The target is a Cthe-2314-like HEPN domain-containing protein from Bacillales.

Target sequence: MDEIYTRFGIDAKDANGVIATRVYDIHKPLDLYYRLIGLELQDFTYYLDDMKLSVEKIKNEMLERDLDAFNFLLSNDYEYAHRIDIRYQYLLNNSVFISIYSLLEDVLYRFIEICKYRLKIEETLKENRKLPILTQYFNIIEKALNYKIPKNFKNNFSNYRKLRNCIVRKRGYITWMGESDKKLIKVVEDLSDKSIGLSENGKGIILGEEACDYFIVEIEKLFKLLCEVLIKEETKKRSLSSS

Starting nanobody, numbered sequentially: EVQLVESGGGVVQPGGSLRLSCAASGFIFSIHAMYWYRQAAGIERELIASISSDGDTYYVDSVKGRFTISRDNSENTMYLQMNSLRAEDTGLYYCAKQRRPLAPPPPGVPLSRLVWGQGTLVTVSS

The predicted pose of the binder on its target:
């Protein structure tokens, strides 16, 4: 049962590097959140932070190699350093986004199993198999918890799903044979305040520097809510059983 | 560039109150967890309170019930209301954040991953 809450049993270290053997009480909503996904989300933030610093270090080392700044600006080293800055940030943001999205779907599935186990749901919770898997999971969770997930969450995550599909299936391009995909343009517009934009030529989706950060925080908010609702529903069922 | 500027420190008698402010710039304040740390003379900095982007708070036992952390996302400012101050509350108070917005559960934030303000001195003496 412990593996259903997290795939990696990594001991947390305190601010001084000492291993902290914190016991997470899965009957408290915040502890359940951390055990389920919160620690893994933190690993992505550490990774983003460390890799951004590494990319900046690489760029700065290349710029410092040329004592003649004018010749460097015209050289292949300057163009290469500039491409690394742009290209590495693009690859980093997209690859981390895809990985976070995969974590989201995995943990939603595991949360469904936790709901079935803790709420003693014996029946198969079915959903329309033609819907996107993310939508199926949300619908199943709503049935299991007898709760409606706020529409703004569902809309945001639907847009993140479409963004992920574009990155995976179309390499981020929204223009095919001279025509732009109007649905993907709307996704970019809906996520524009979350560091999502279009390339300079308008043909591709660009994840800005904070795009993964906004996505991680949205996931945090969703699962904190879901864990609270689960604990409340569990307590309610125990009270009814005892009466 | 990220800047965290503390203010509101001063000299106060035991039992008194102070309100600290941390003005923040250079990052998206509304999605970042924020922290107050305290450093007494001869001691390492220690976490005293934190507040998540959505307002969840944490306090160490020694300040719980006396200190209140809050934030105003429209002003990019975090606050620490300190009531019933004691002599052992004397120290340099730091505003801090991680470079990224998500926070691990306290006390699990490595000091090396924090961005610090300059600190504001609080002295509690009669």
């Amino acid at each position: 049962m412990d593996e259903i809450y997290t795939r990696f049993g990594i001991d947390a270290k305190d601010a001084n590097g000492v291993i902290a053997t914190r016991v997470y009480d899965i009957h408290k909503p915040l502890d359940l959140y951390y055990r389920l996904i919160g620690l893994e989300l933190q690993d992505f933030t550490y990774y983003l932070d460390d890799m951004k610093l590494s990319v900046e270090k690489i760029k700065n080392e290349m710029l410092e190699r040329d004592l003649d700044a004018f010749n460097f600006l015209l050289s292949n080293d300057y163009e290469y350093a500039h491409r690394i800055d742009i290209r590495y940030q693009y690859l980093l943001n997209n690859s981390v986004f895809i990985s976070i999205y995969s974590l989201l779907e995995d943990v939603l599935y595991r949360f469904i199993e936790i709901c079935k186990y803790r709420l003693k749901i014996e029946e198969t919770l079915k959903e329309n198999r033609k819907l996107p898997i993310l939508t199926q999971y949300f619908n199943i969770i709503e049935k299991a918890l007898n709760y409606k997930i706020p529409k703004n969450f569902k809309n945001n995550f639907s847009n993140y799903r479409k963004l992920r599909n574009c990155i995976v299936r179309k390499r981020g391009y929204i223009t095919w044979m001279g025509e732009s995909d109007k649905k993907l343009i709307k996704v970019v517009e809906d996520l524009s305040d979350k560091s999502i934009g279009l390339s300079e030529n308008g043909k591709g989706i660009i994840l800005g520097e904070e795009a993964c950060d906004y996505f991680i925080v949205e996931i945090e908010k969703l699962f904190k809510l879901l864990c609270e609702v689960l604990i409340k529903e569990e307590t309610k069922k125990r009270s009814l059983s005892s009466s | 560039e990220v800047q965290l500027v503390e203010s509101g420190g001063g000299v106060v008698q035991p039992g008194g109150s102070l309100r600290l402010s941390c003005a923040a710039s250079g990052f998206i304040f509304s999605i970042h967890a924020m922290y107050w740390y305290r450093q007494a003379a001869g001691i390492e900095r220690e976490l005293i309170a934190s507040i998540s982007s959505d307002g969840d708070t944490y306090y160490v036992d020694s300040v719980k019930g006396r200190f209140t952390i809050s934030r105003d996302n429209s002003e990019n400012t975090m606050y620490l209301q300190m009531n019933s101050l004691r002599a052992e509350d004397t120290g340099l108070y730091y505003c801090a954040k991680q470079r990224r917005p998500l926070a691990p559960p306290p006390p699990g934030v490595p000091l090396s991953r924090l961005v610090w303000g300059q600190g504001t001195l609080v002295t509690v003496s009669s």

All structures and binding outcomes described here are computed predictions, and none has been measured.

Q: What happens when the nanobody takes Gln98Ile and Pro107His, both in CDR3?

A: Predicted binding is reduced, so the starting design remains the reference. Gln98 only grazes the target's Gln42 and Tyr46, and Pro107 has no steady partner. The mutant cannot be placed confidently, and those sparse contacts do not explain why.

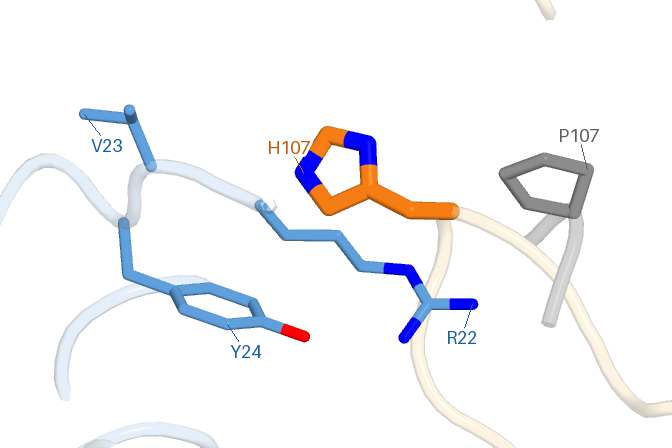
Pro107His near target Arg22, Val23 and Tyr24, with the old side chain gray, the new one orange and target residues blue. Only one of the repeated predictions is pictured each time, with dashes for its possible hydrogen bonds; the description keeps to bonds found in a majority of the models.

Q: How do Gln98Thr and Pro101Gln, in the same loop, fare?

A: The pair is predicted to be harmful and yields no reliable pose. Pro101 rests against the target's Asp213 and Val217. A flexible, polar glutamine may suit that helical surface less well than a compact ring, though Gln98Thr could also be responsible.

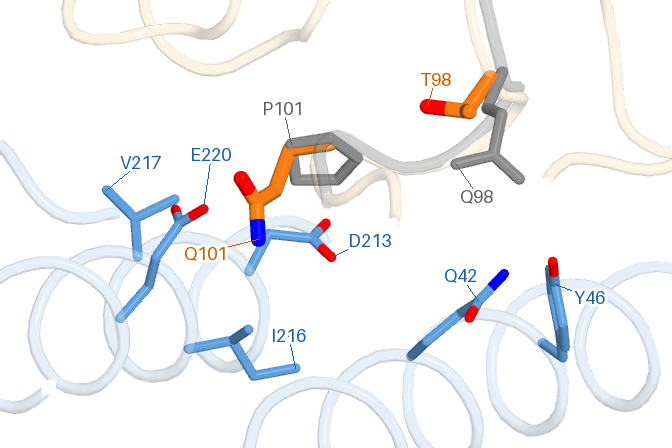
Pro101Gln and Gln98Thr with target Gln42, Tyr46, Asp213 and Val217.

Q: What about Arg100Trp with Val109Thr, also in CDR3?

A: Predicted binding is reduced, and the pose becomes uncertain. Arg100 lies along the target's Thr45, Leu48 and Asp49, hydrogen-bonds to the Leu48 backbone and forms a salt bridge with Asp213. Tryptophan cannot supply that charge pairing, which makes it the likelier cause, since Val109 has no lasting contact.

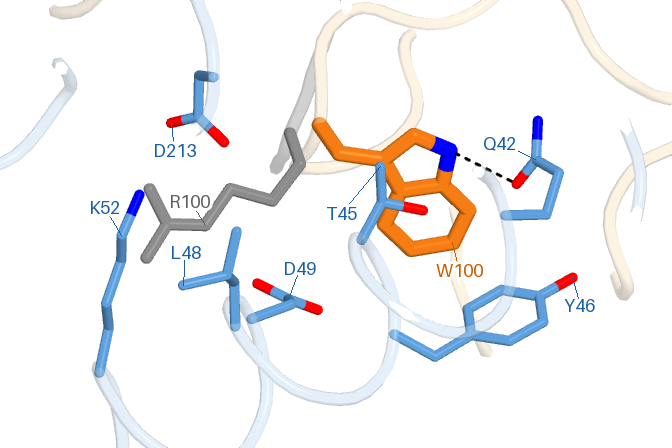
Arg100Trp among target Thr45, Leu48, Asp49 and Asp213.

Q: Further along CDR3, what do Pro106Leu and Val109Pro do?

A: Predicted binding is improved, and this design becomes the reference. Pro106 only brushes the target's Arg22, whereas Leu106 makes a backbone hydrogen bond to it. Position 109 has no steady contact before or after. Moving a proline along the loop may favor a better backbone shape, but the round does not separate the two mutations.

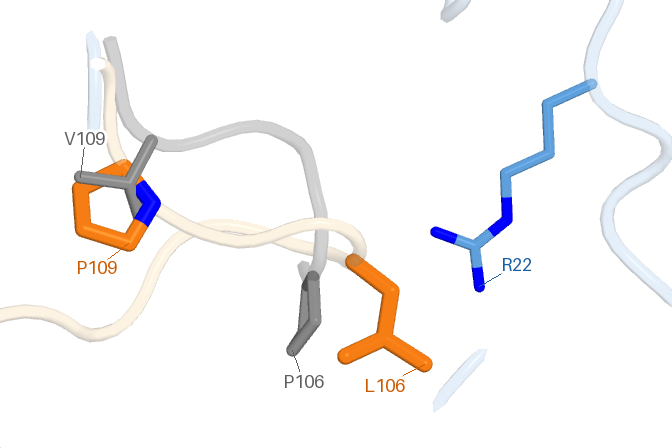
Pro106Leu and Val109Pro with target Arg22.

Q: What follows from Ser52Glu in CDR2 and Pro105Ala in CDR3?

A: They are predicted to be very harmful, leaving no dependable pose. Ser52 just reaches the target's Lys224, while Pro105 nestles against its Tyr34 and Leu39. Glutamate might seem a natural partner for lysine, but it may crowd a site occupied by a small serine. Alanine may also give up some of the proline's nonpolar contact.

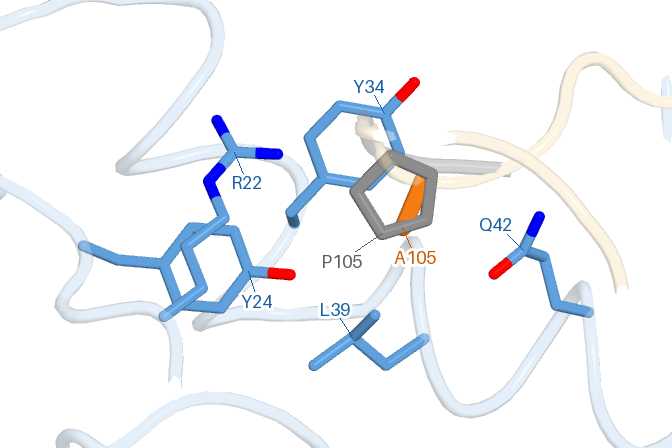
Pro105Ala beside target Tyr24, Tyr34 and Leu39.

Q: How does the reference respond to Ile31Glu in CDR1 and Arg100His in CDR3?

A: Predicted binding is sharply reduced, with no convincing placement. Ile31 leans on the target's Tyr214, and Arg100 forms its salt bridge with target Asp213. Glutamate would put a charge against an aromatic ring, while histidine is shorter than arginine and mostly neutral. Either mismatch could account for the loss.

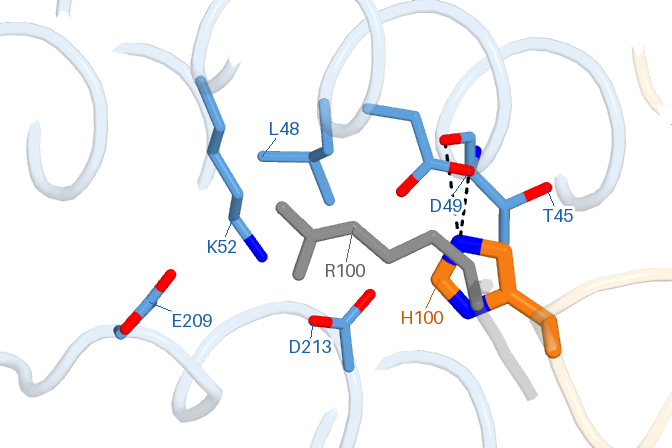
Arg100His with target Thr45, Leu48, Asp49 and Asp213.

Q: What if CDR3 takes Pro101Arg and Ala103Asn?

A: This round is predicted to be strongly harmful, and the complex is unresolved. In the reference, Pro101 touches target Asp213 and Val217, and Ala103 makes a backbone hydrogen bond to target Tyr34. Although arginine could in principle pair with the aspartate, this stretch may have room only for compact residues.

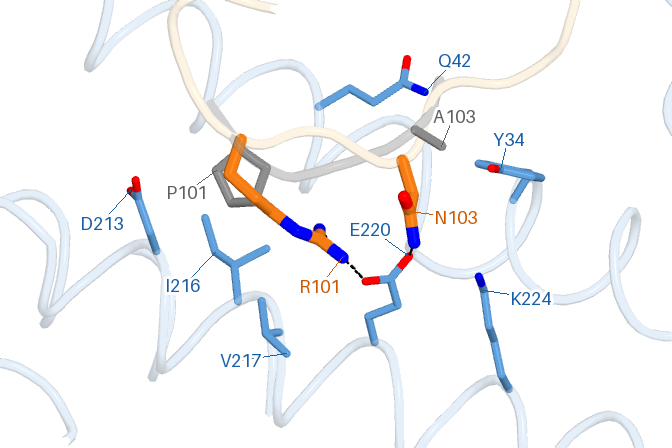
Pro101Arg and Ala103Asn near target Tyr34, Asp213, Val217 and Glu220.

Q: What comes of Ile28Leu in CDR1 together with Leu102Phe in CDR3?

A: Predicted binding is greatly reduced, and no trustworthy pose emerges. Ile28 contacts the target's Glu210 and Tyr214. Leu102 sits between target helices, among Leu41, Thr45, Ile216 and Glu220. Both mutations preserve hydrophobic character, so shape is the probable issue, perhaps because a rigid phenyl ring fits poorly in this pose.

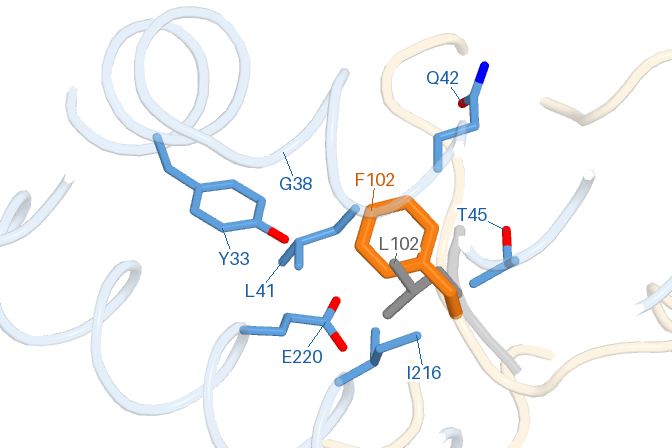
Leu102Phe among target Leu41, Thr45, Ile216 and Glu220.

Q: How do Ile28Glu in CDR1 and Arg113Tyr in CDR3 compare with the reference?

A: Together they are predicted to be harmful, and the mutant's position is unclear. Arg113 lies against the target's Tyr46 and forms salt bridges with its Asp49 and Asp50, which tyrosine cannot do. Glu28 would also bring a negative charge near target Glu210. Both changes plausibly work against binding to an acidic surface.

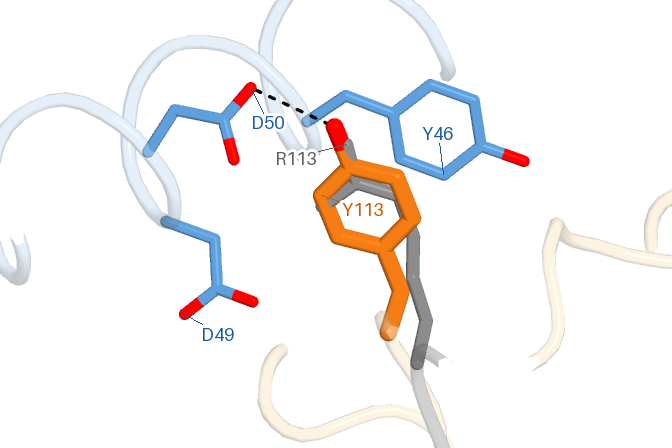
Arg113Tyr facing target Tyr46, Asp49 and Asp50.

Q: What is the effect of Ser52Asp in CDR2 with Arg99Lys in CDR3?

A: Predicted binding is much reduced, with no credible pose to inspect. Arg99 presses against the target's Asp49 in a salt bridge. Lysine keeps the charge but lacks arginine's broad, flat hydrogen-bonding group, which may matter here. However, this round again puts an acid at binder position 52, so that mutation is just as suspect.

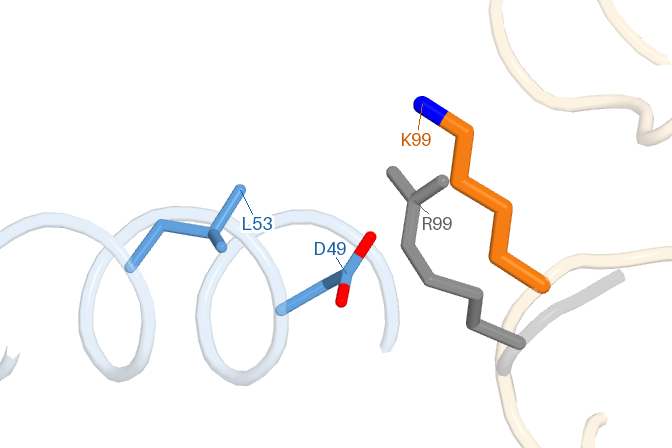
Arg99Lys beside target Asp49 and Leu53.

Q: Where do the CDR3 mutations Leu106Asp and Arg113Ile lead?

A: The combination is predicted to be very harmful, and the nanobody finds no assured position. Isoleucine cannot reproduce Arg113's salt bridges to target Asp49 and Asp50, a likely cost. Leu106's hydrogen bond to target Arg22 is a backbone interaction that aspartate could in principle keep, so its share is harder to judge.

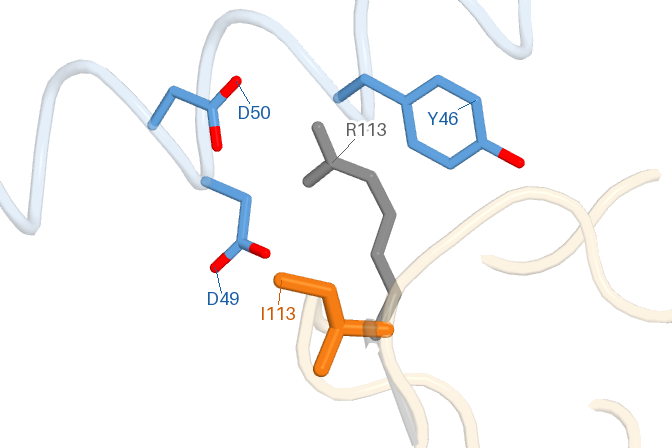
Arg113Ile laid onto the earlier design's pose, with target Tyr46, Asp49 and Asp50.

Q: What happens with Pro104Leu and Pro105Gly, neighbors in CDR3?

A: Predicted binding is improved, and both mutations join the reference. The pose shifts. Pro104 touches the target's Gln42, but Leu104 instead meets its Tyr33, Glu220 and Lys224, with a backbone hydrogen bond to Glu220. Gly105 trades proline's contact with target Tyr34 and Leu39 for a backbone hydrogen bond to Tyr34. Removing the prolines probably frees the loop to settle differently, and it shows that Pro105 is dispensable in this combination.

Elsewhere, Ala103 gains a backbone hydrogen bond to target Glu220, and Arg100 bonds to the backbone of target Glu209. In exchange, Ile28, Pro101 and Leu102 lose contact with target Glu210, Val217 and Leu41, respectively, and the binder's Asp56 approaches the like charge of target Glu228.

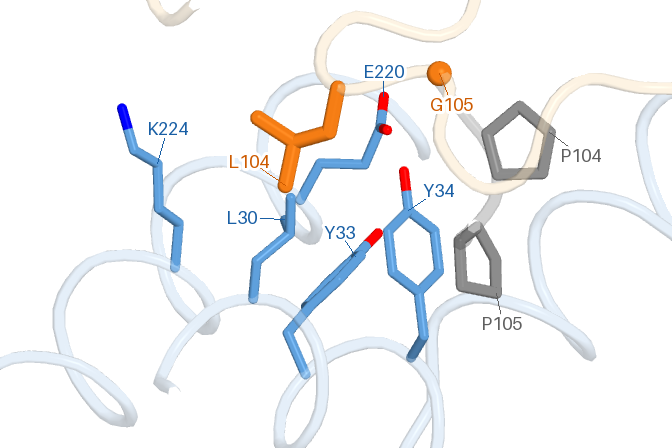
Pro104Leu and Pro105Gly, with the old binder laid onto the new pose near target Tyr33, Tyr34, Glu220 and Lys224.

Q: How does CDR3 take to Pro101His and Leu104Asn?

A: Predicted binding is severely reduced, and no clear pose remains. Pro101 sits against target Asp213, and polar asparagine probably cannot replace Leu104's nonpolar contact with target Tyr33. Every round that replaces Pro101 has lost ground, suggesting that its ring matters, though it never changes alone.

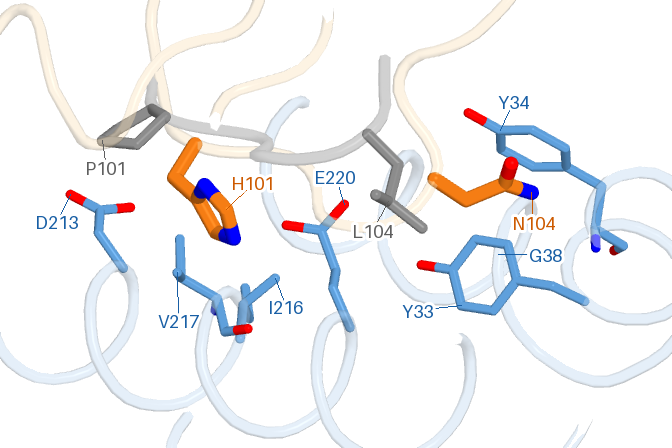
Leu104Asn and Pro101His laid onto the earlier design's pose, with target Tyr33, Asp213 and Glu220.

Q: What do two aromatic residues in CDR3, Leu102Tyr and Leu106Trp, bring?

A: Predicted binding is essentially unchanged, and the reference keeps its leucines. Leu102 contacts target Gln42, Thr45 and Glu220, whereas Tyr102 hydrogen-bonds to target Tyr34 and Gln42. Trp106 keeps the backbone bond that Leu106 now makes to Tyr34, but rests on target Leu30, as does the binder's Tyr58.

Arg100 is no longer close to the like charge of target Lys52, while Leu104 and Gly105 lose their backbone bonds, so gains and losses may cancel. Position 102 can evidently hold an aromatic ring here, perhaps thanks to the shifted pose or tyrosine's hydroxyl.

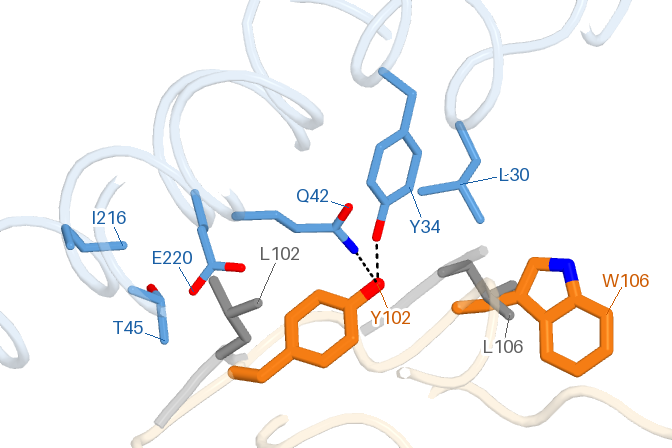
Leu102Tyr and Leu106Trp with target Leu30, Tyr34 and Gln42.

Q: What results from Ile28Leu in CDR1 with Ser112Asp in CDR3?

A: The pair is predicted to be helpful and is carried forward. Leu28 lies against target Tyr214 just as isoleucine does, position 112 has no steady partner in either form, and Leu102 loses its contact with target Thr45. These contacts do not explain the gain. The result does suggest that Leu102Phe caused the earlier loss alongside Ile28Leu, although the reference has since changed.

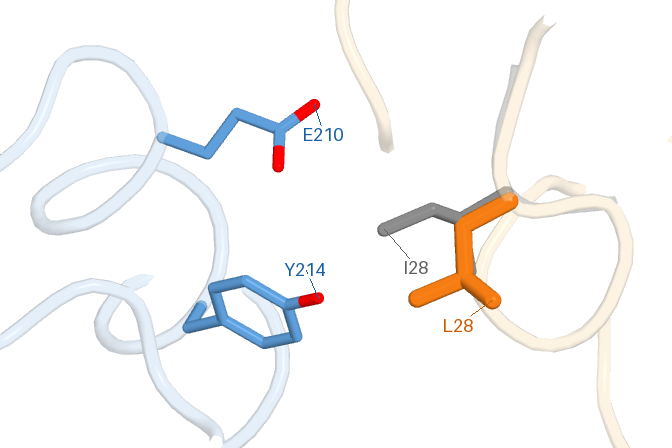
Ile28Leu beside target Glu210 and Tyr214.

The best design overall carries Ile28Leu, Pro104Leu, Pro105Gly, Pro106Leu, Val109Pro and Ser112Asp. Its predicted binding is greatly improved over the start, and its interface is modelled with moderate confidence.

Final sequence: EVQLVESGGGVVQPGGSLRLSCAASGFLFSIHAMYWYRQAAGIERELIASISSDGDTYYVDSVKGRFTISRDNSENTMYLQMNSLRAEDTGLYYCAKQRRPLALGLPGPPLDRLVWGQGTLVTVSS

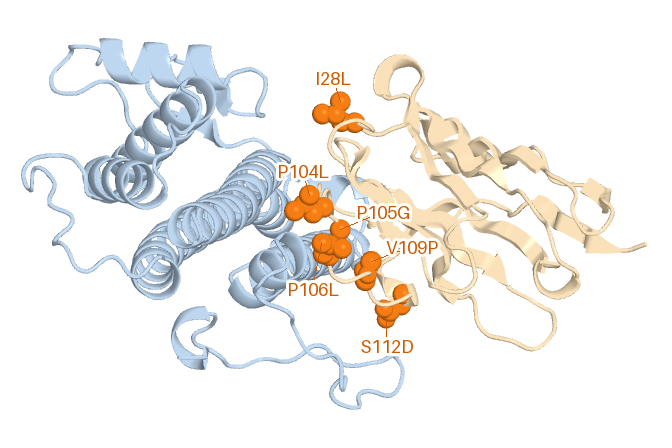
The whole final complex, with the target pale blue, the binder pale orange and side chains that differ from the start as orange spheres.

The predictions favor a binder that meets this target's acidic helices with arginines: Arg99 at target Asp49, Arg100 at Asp213, and Arg113 at Asp49 and Asp50. They favor aliphatic side chains at binder positions 28 and 31 against target Tyr214, while the binder's Asp54 and Asp56 pair with target Lys224.

Within CDR3, the preferred pattern is compact Pro101 and Ala103, leucine or tyrosine at 102, and Leu104 followed by Gly105, bringing a nonpolar side chain to target Tyr33 and backbone hydrogen bonding to Glu220. Further along, Pro107 covers target Tyr34 and Leu39, and Pro109 and Pro110 cover target Tyr46.

Because the mutations come in pairs, any single warning is an inference. Still, the predictions argue against replacing the interface arginines or Pro101, making position 104 polar, or placing acids at binder positions 28, 31 and 52.